# A nanobody interface with a Streptomyces SsgA family regulator

The target is an SsgA family sporulation and cell division regulator from Streptomyces: MSWDVILLRLPDDVTSVQEIPANYTPDPLGRRHDVLAAVTQAVPDVDLSDPAWGELSGPTWSIELNIGSEDPVDSVMLHIRGSGDDVLTPVLRLAEALRCKALDCAEGDLITPGQTSGWHAFQQFRDRVVGPSQ

The starting binder is a nanobody (VHH): ELQLVESGGGLVQAGGSLTVSCAASGFTLGSVNMGWSRQAPGKERELVAAILGRALTTYADTVKGRFTISRDNAKNTLYLQMNSLKPEDTAMYYCAKFGGGGGGGDYYWGQGTQVTVSG

Predicted complex (target, then binder):
């Protein structure tokens, strides 16, 4: 089970998904070539041997980057596994490089510097329910 | 008591369509963050679609363009419309209520509804 974080274009002044208007449609992140270049600049250790599916590893965590093959790129989905708060550093660098927001797909929270509560809540949930409960 | 009850699963041929439903009780859907996850045999559970806040939707790349999440607040029911189904979409589909906008939230899951795509 992964912690799923979406990188998508939201208005700069949005601080909560509850502030997003019902008719809002995010602009694309950019042309695919530009998105791939920005990802490489933000996280130089990323493995983009498959440019549609990037891989980045840390000491206690991993990130799979689902960039896809479409042009333009509408969003990037991050699949985050493991533990350790230092995983938020590359997440926030990616969001800055793509001039977008990082959104916790489960809790619906925007991810901000120093805020680890969504990541910890996910880890606790994952640890409670690893494997299906009948 | 909070409950999520999924229904509408079944056997469908590849290329077909199916809608699964999640009836919520014990709370009002409103703008509560909701989603659908799925788990195929021997695979990890994965988030398939989420509806966040009033109408922001997100989708797993493998289903984008084929699946549509929606909510009917009058019926207190969450939906997942699945089109152009593929055998790899075969899974148990779970409705989820997320902790909502505050972090640290309790996730709730239903019992699931089985979707089987043949062909």
């Amino acid at each position: 089970m992964s912690w799923d974080v979406i990188l998508l274009r939201l208005p700069d002044d949005v601080t909560s998904v509850q502030e997003i208007p019902a008719n809002y449609t995010p602009d694309p992140l950019g042309r695919r070539h530009d998105v791939l270049a920005a990802v490489t600049q933000a996280v130089p250790d990323v493995d983009l041997s498959d440019p549609a599916w990037g891989e980045l590893s840390g000491p206690t965590w991993s990130i799979e980057l689902n960039i896809g093959s479409e042009d333009p790129v509408d969003s990037v989905m991050l699949h985050i596994r493991g533990s350790g708060d230092d995983v938020l550093t590359p997440v926030l660098r990616l969001a800055e490089a793509l001039r977008c927001k990082a959104l916790d797909c489960a809790e619906g929270d925007l991810i901000t510097p120093g805020q680890t509560s969504g990541w910890h809540a996910f880890q606790q949930f994952r640890d409670r329910v690893v494997g299906p409960s009948q | 008591e909070l409950q999520l009850v999924e229904s509408g699963g079944g056997l469908v041929q590849a290329g077909g369509s199916l809608t699964v439903s999640c009836a919520a009780s014990g709370f009002t859907l409103g703008s509560v963050n909701m989603g659908w996850s799925r788990q195929a045999p021997g695979k990890e559970r994965e988030l398939v679609a989420a509806i966040l806040g009033r109408a922001l939707t997100t989708y797993a790349d493998t289903v984008k363009g084929r699946f549509t999440i929606s909510r009917d607040n009058a019926k207190n029911t969450l939906y997942l419309q699945m089109n152009s189904l593929k055998p790899e979409d075969t899974a148990m589909y779970y409705c989820a209520k997320f902790g909502g906008g505050g972090g640290g939230g309790d996730y709730y899951w239903g019992q699931g509804t089985q979707v089987t795509v043949s062909g």

The site centers on target residues Leu103 to Asp109, a strand running into a loop. Around them lie the target's strand residues Asp4, Ile6 and Met77, its Val17 to Ala22 stretch, and a helix bearing Ala121, Phe122 and Phe125. The binder engages through its framework and all three complementarity-determining regions (CDRs).

All structures here, and all judgments of whether binding rises, falls or holds, are computed rather than measured. Numbering is sequential along each chain and follows no antibody scheme. Each variant is compared with the parent sequence, the best design so far.

## CDR2 and CDR3 around the central loop

A55M lengthens a CDR2 alanine that rests against target Ala22. Compared with the parent sequence, it is predicted to reduce affinity sharply. No reliable bound arrangement emerges, so crowding by methionine is only a possible explanation.

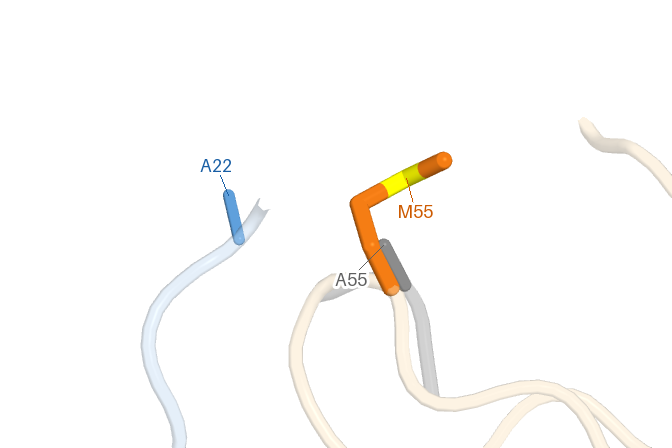
A55M beside target Ala22, with the old side chain gray, the new one orange and target residues blue. Only one of the repeated predictions is pictured each time, with dashes for its possible hydrogen bonds; the description keeps to bonds found in a majority of the models.

G104I replaces a CDR3 glycine that has no consistent target contact. With it in place, the binder roughly matches the parent sequence in predicted binding. Isoleucine finds no lasting partner either, which probably explains the tie, and glycine stays.

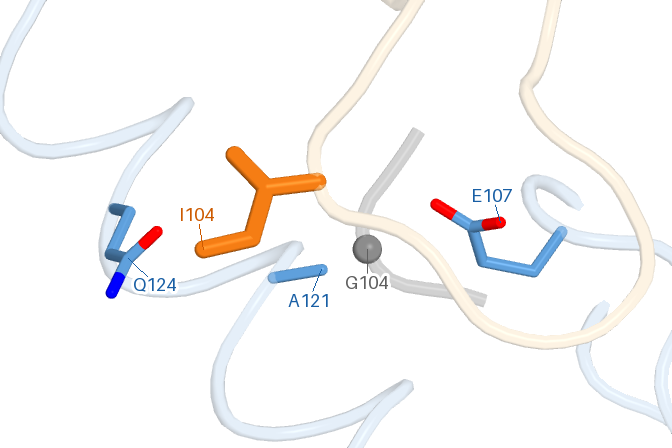
G104I with target Glu107, Ala121 and Gln124.

G53I and F98V change a CDR2 glycine that grazes target Val17 and Gln18 and a CDR3 phenylalanine lying against target Ala106. In this model, the pair appears to leave the binder much worse at binding. The complex is too uncertain to read contacts from or to show which substitution is responsible.

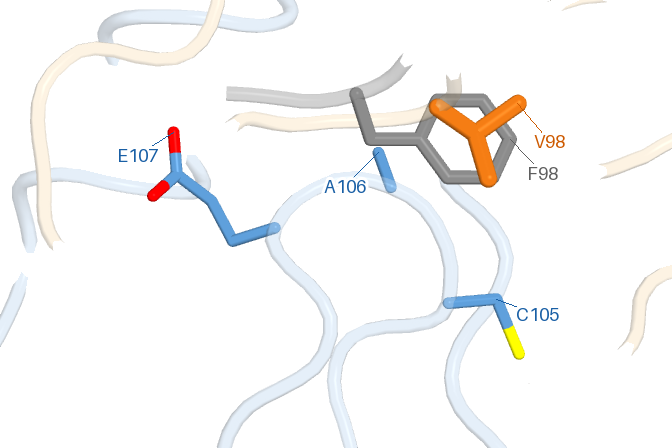
F98V with target Cys105, Ala106 and Glu107.

T58I alters a CDR2 threonine that contacts target Ile6. On the computed evidence, this variant plausibly binds better, and it becomes the parent sequence. Isoleucine keeps that contact and also reaches target Cys105. It retains threonine's branched shape while trading the hydroxyl for hydrocarbon, which likely suits this nonpolar patch.

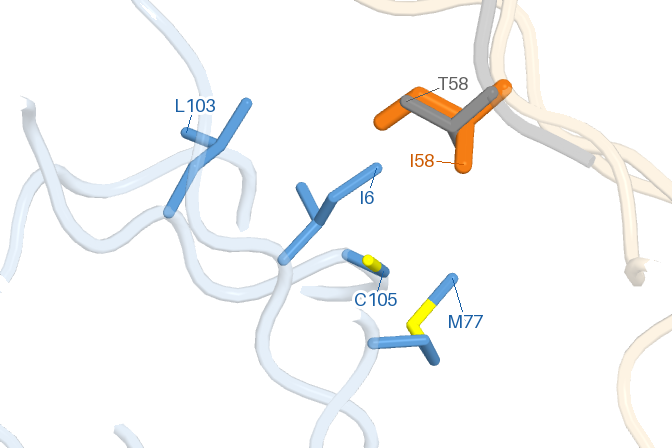
T58I with target Ile6, Met77, Leu103 and Cys105.

G53I now comes alone, at the glycine that skims target Val17 and Gln18. The predicted binding verdict is unfavorable. Isoleucine only brushes target Gln18, binder Ser31 loses its hydrogen bonds to that residue, and binder Leu52 leaves target Val17. A branched side chain may distort a turn that needs glycine's flexibility.

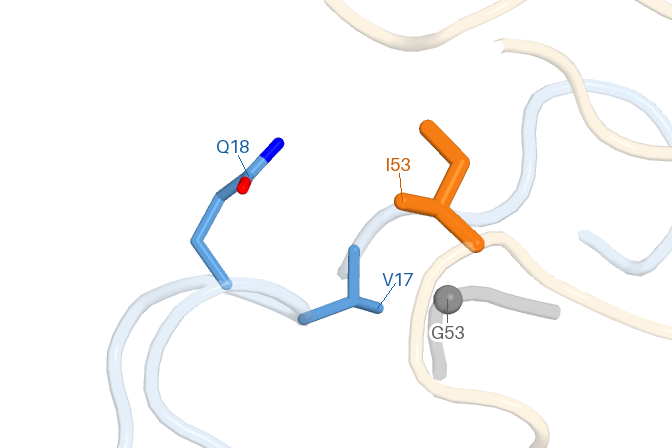
G53I with target Val17 and Gln18.

## The Leu103 to Asp109 segment and its neighbors

N33T and L52W replace a CDR1 asparagine that hydrogen-bonds to the target's Glu107 backbone and a CDR2 leucine seated against target Val17, Leu103 and Cys105. Together they are predicted to weaken affinity greatly relative to the parent sequence.

Threonine touches target Gly108 but lacks the hydrogen bond, while tryptophan adds target Asp104 and Gly108 to leucine's contacts. Binder Ser31 and Glu44 lose hydrogen bonds to target Gln18 and Met1, respectively. The shorter polar side chain, the bulky ring, or both may unsettle the fit.

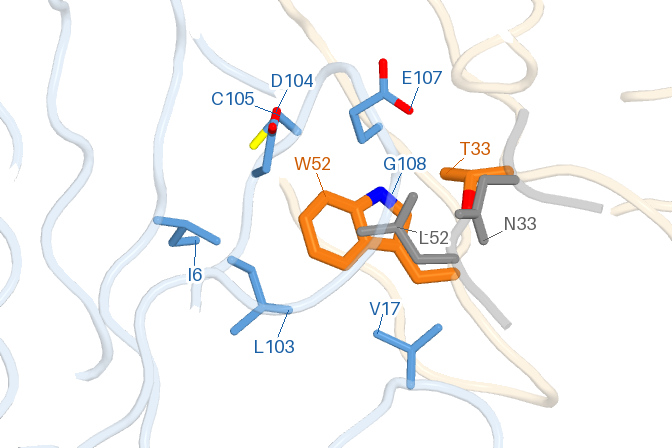
N33T and L52W with target Val17, Leu103, Cys105, Glu107 and Gly108.

G100S and G103F both fall in CDR3, where the Gly100 backbone hydrogen-bonds to target Glu107 and Gly103 has no regular partner. With both in place, the binder is expected to perform about as well as the parent sequence, which is retained. Phenylalanine meets target Ala106, but serine keeps only a faint contact with target Glu107, so a gain may offset a loss.

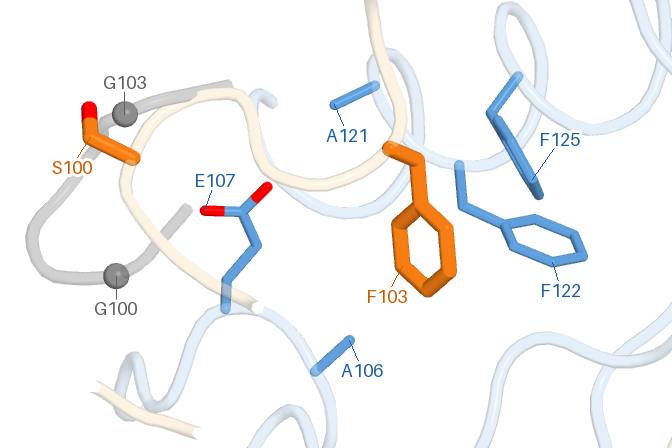
G100S and G103F near target Ala106, Glu107 and Phe125, with the old binder overlaid on the new pose.

I58Y and F98L exchange the binder's isoleucine against target Ile6 and Cys105 and its phenylalanine against target Ala106. The modelled result is far poorer binding.

Tyrosine keeps target Ile6 but trades Cys105 for Met77, and leucine still meets target Ala106. Binder Gly99 gains a backbone hydrogen bond to that alanine, while binder Ser31 and Asn33 lose their bonds to target Gln18 and Glu107. Either new shape could shift the binder enough to loosen CDR1.

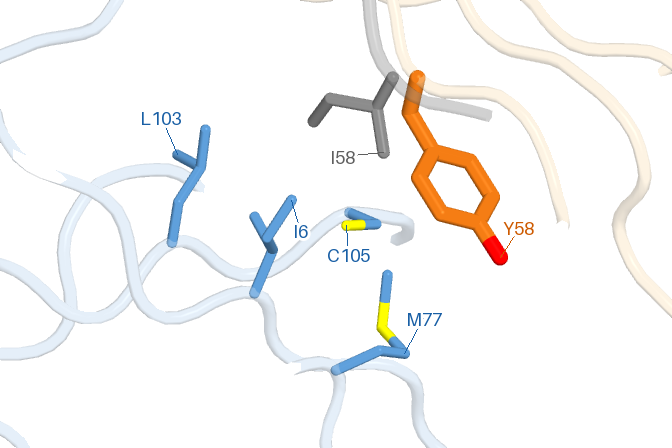
I58Y with target Ile6, Met77, Leu103 and Cys105.

L52F and G102Y affect the binder's leucine against target Val17, Leu103 and Cys105 and a CDR3 glycine whose backbone hydrogen-bonds to target Asp109. By prediction, this variant plausibly binds worse.

Phenylalanine keeps leucine's partners and adds target Gly108, and binder Leu56 reaches target Pro26. Tyrosine, however, makes no stable contact. The lost hydrogen bond may outweigh the extra packing, though the ring at position 52 could also carry a cost.

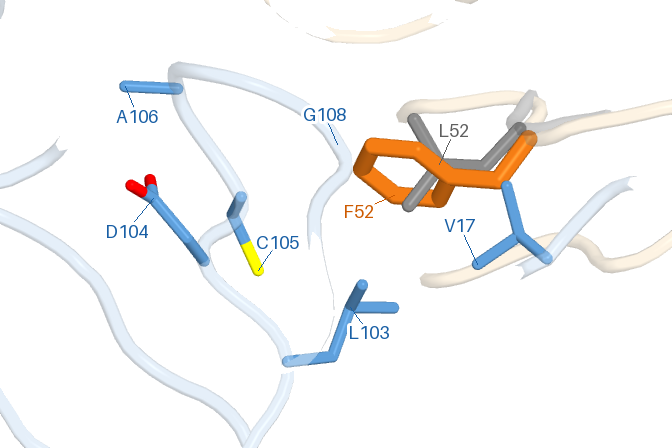
L52F with target Val17, Leu103, Cys105 and Gly108.

## CDR2 beside Val17 and Gln18

R54N shortens a CDR2 arginine in glancing contact with target Gln18, Ile20 and Pro21. The computed verdict on binding is neutral, and the substitution is not kept. Asparagine hydrogen-bonds to the target's Gln18 backbone while the backbone of binder Ser31 loses its bond to the same residue, perhaps an even exchange.

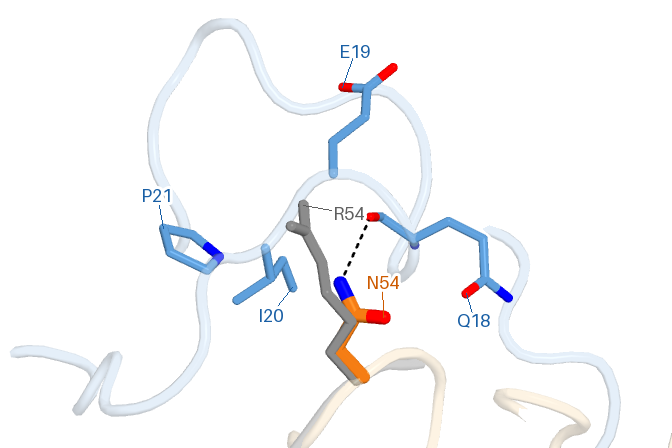
R54N with target Gln18, Glu19, Ile20 and Pro21.

L52N puts an amide where the binder's leucine meets target Val17, Leu103 and Cys105. Against the parent sequence, it is predicted to lower affinity substantially.

Asparagine touches target Val17 and Gly108 but gives up Leu103 and Cys105. Binder Ser31 loses its bonds to target Gln18, although binder Gly103 gains one to target Asp109. The likely problem is that a polar group covers this hydrophobic surface poorly, despite being close to leucine in size.

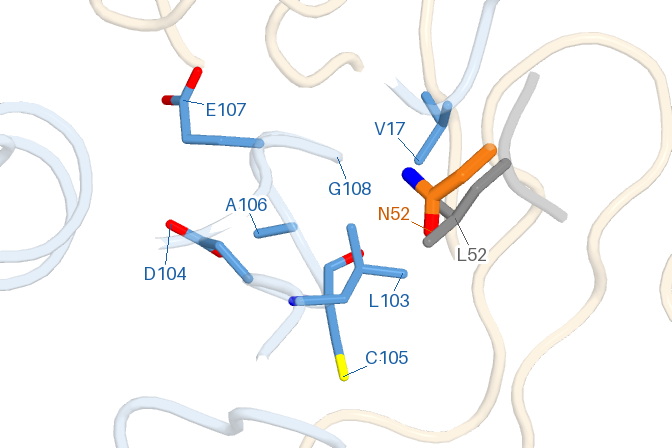
L52N with target Val17, Leu103, Cys105 and Gly108.

## The central loop, Ala22 and the Phe125 helix

R54Q and G104Y replace the binder's arginine loosely touching target Gln18, Ile20 and Pro21 and a CDR3 glycine that now grazes target Glu107 and Ala121. With both in place, the binder outperforms the parent sequence in predicted binding, and both are carried forward.

Glutamine settles against target Ala22. Tyrosine hydrogen-bonds to target Trp3 and Asp104, lies against Ala106, Glu107, Ala121, Phe122 and Phe125, and bonds to Glu107 through its backbone. A ring tipped with a hydroxyl seems well suited to this mixed aromatic and polar surface, although neither substitution is tested alone. Binder Arg45 leaves target Met1, and binder Ser31 again loses its bonds to target Gln18, suggesting that those bonds are dispensable.

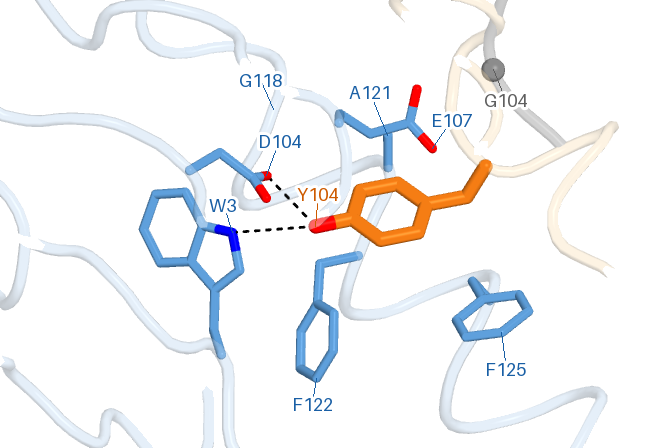
G104Y among target Trp3, Asp104, Glu107, Phe122 and Phe125, with the old binder overlaid on the new pose.

A55G and F98L trim the binder side chains that meet target Ala22 and Ala106, respectively. In this model, they appear to leave binding much weaker.

Glycine loses hold of the target, while leucine stays against target Ala106. Binder Asn33 and Leu52 gain contact with target Gly108, and binder Gly99 bonds to target Ala106. However, binder Leu52 and Ile58 both leave target Cys105, and binder Leu47 leaves target Asp4. The smaller side chains may let the interface slip from its hydrophobic seat.

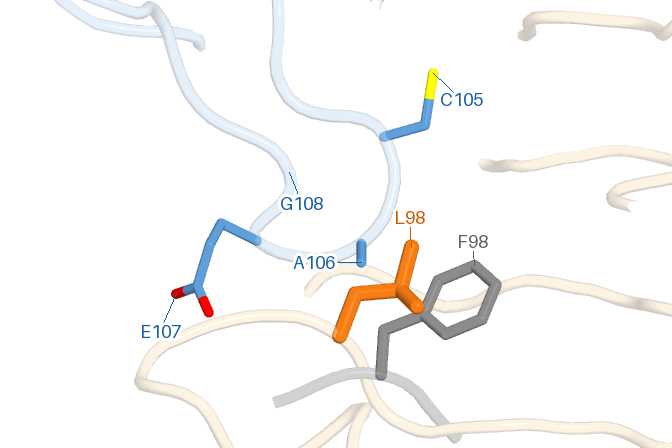
F98L with target Cys105, Ala106, Glu107 and Gly108.

G101Y and G103M enlarge CDR3 glycines, the first hydrogen-bonded through its backbone to target Glu107 and the second just brushing that residue. The calculation suggests that this variant binds far worse.

Tyrosine contacts target Ala121 instead, and methionine only skims target Phe125. Binder Asn33 switches its bond from target Glu107 to Gly108, while binder Leu47 and Leu52 lose target Asp4 and Cys105, respectively. Added bulk probably keeps CDR3 from following the target loop closely.

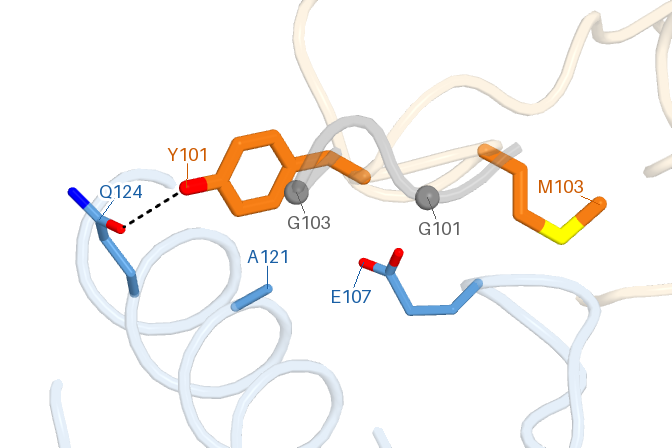
G101Y and G103M near target Glu107, Ala121 and Gln124, with the old binder overlaid on the new pose.

L52W and G103H change the binder's leucine against target Val17, Leu103 and Cys105 and its glycine at the edge of target Glu107. The predicted binding verdict is strongly unfavorable.

Tryptophan keeps leucine's partners, adds target Ile6 and Gly108, and hydrogen-bonds to the target's Cys105 backbone. Histidine remains peripheral. Meanwhile, binder Leu47, Ala55 and Leu56 lose target Asp4, Ala22 and Leu8, respectively. The large ring may gain local contacts by displacing its neighbors, though histidine's share is unresolved.

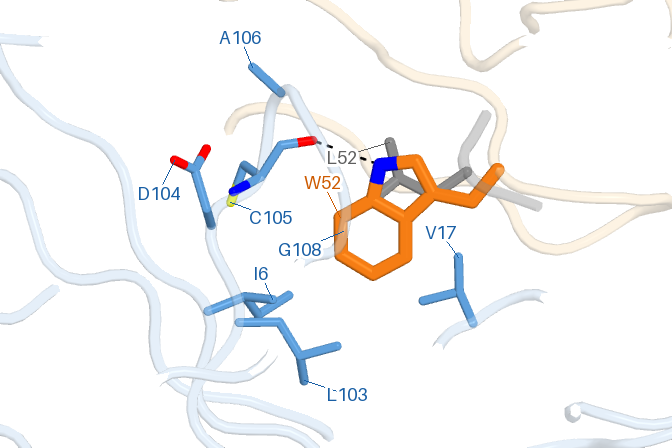
L52W with target Ile6, Val17, Leu103, Cys105 and Gly108.

## The whole interface

The best design carries R54Q, T58I and G104Y. It is predicted to bind far better than the starting nanobody, and its interface is modelled with confidence.

Final sequence: ELQLVESGGGLVQAGGSLTVSCAASGFTLGSVNMGWSRQAPGKERELVAAILGQALTIYADTVKGRFTISRDNAKNTLYLQMNSLKPEDTAMYYCAKFGGGGGYGDYYWGQGTQVTVSG

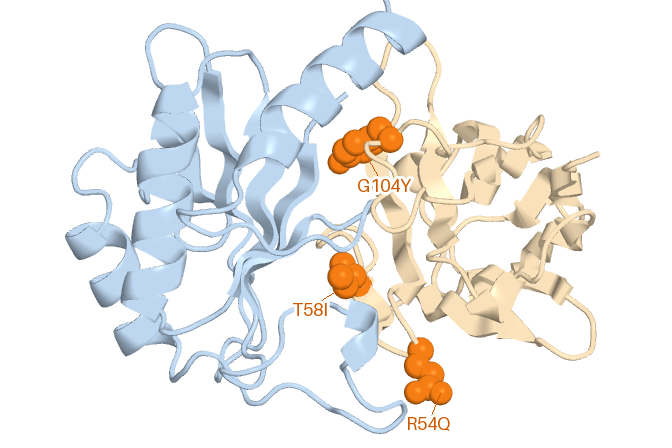
The final complex, with the target pale blue, the binder pale orange and side chains that differ from the start as orange spheres.

The predictions favor medium-sized aliphatic side chains around target Cys105: binder Leu52 toward target Val17 and Leu103, and binder Ile58 toward target Ile6. They also favor binder Tyr104 between the target's central loop and Phe125 helix, paired with binder Gln54 beside target Ala22.

The favored design holds target Glu107 with hydrogen bonds from binder Asn33 and the backbone of Gly99 to Gly101. It retains the binder's small Ala55, aromatic Phe98 against target Ala106, and aromatic Tyr107 and Trp109 against target Phe125. In the framework, Leu47 supplies packing and Glu44 forms a salt bridge with target Arg81.

On the binder, the clearest things to avoid are polar asparagine at 52 and bulky isoleucine at 53. Aromatics at 52, 58, 101 or 102 and smaller residues at 33 or 98 also fare poorly, though only paired substitutions test them. Both variants that resize Ala55 are disfavored. Overall, the predictions favor added contacts that leave the hydrophobic patch covered and the hydrogen bonds to the target's central loop intact.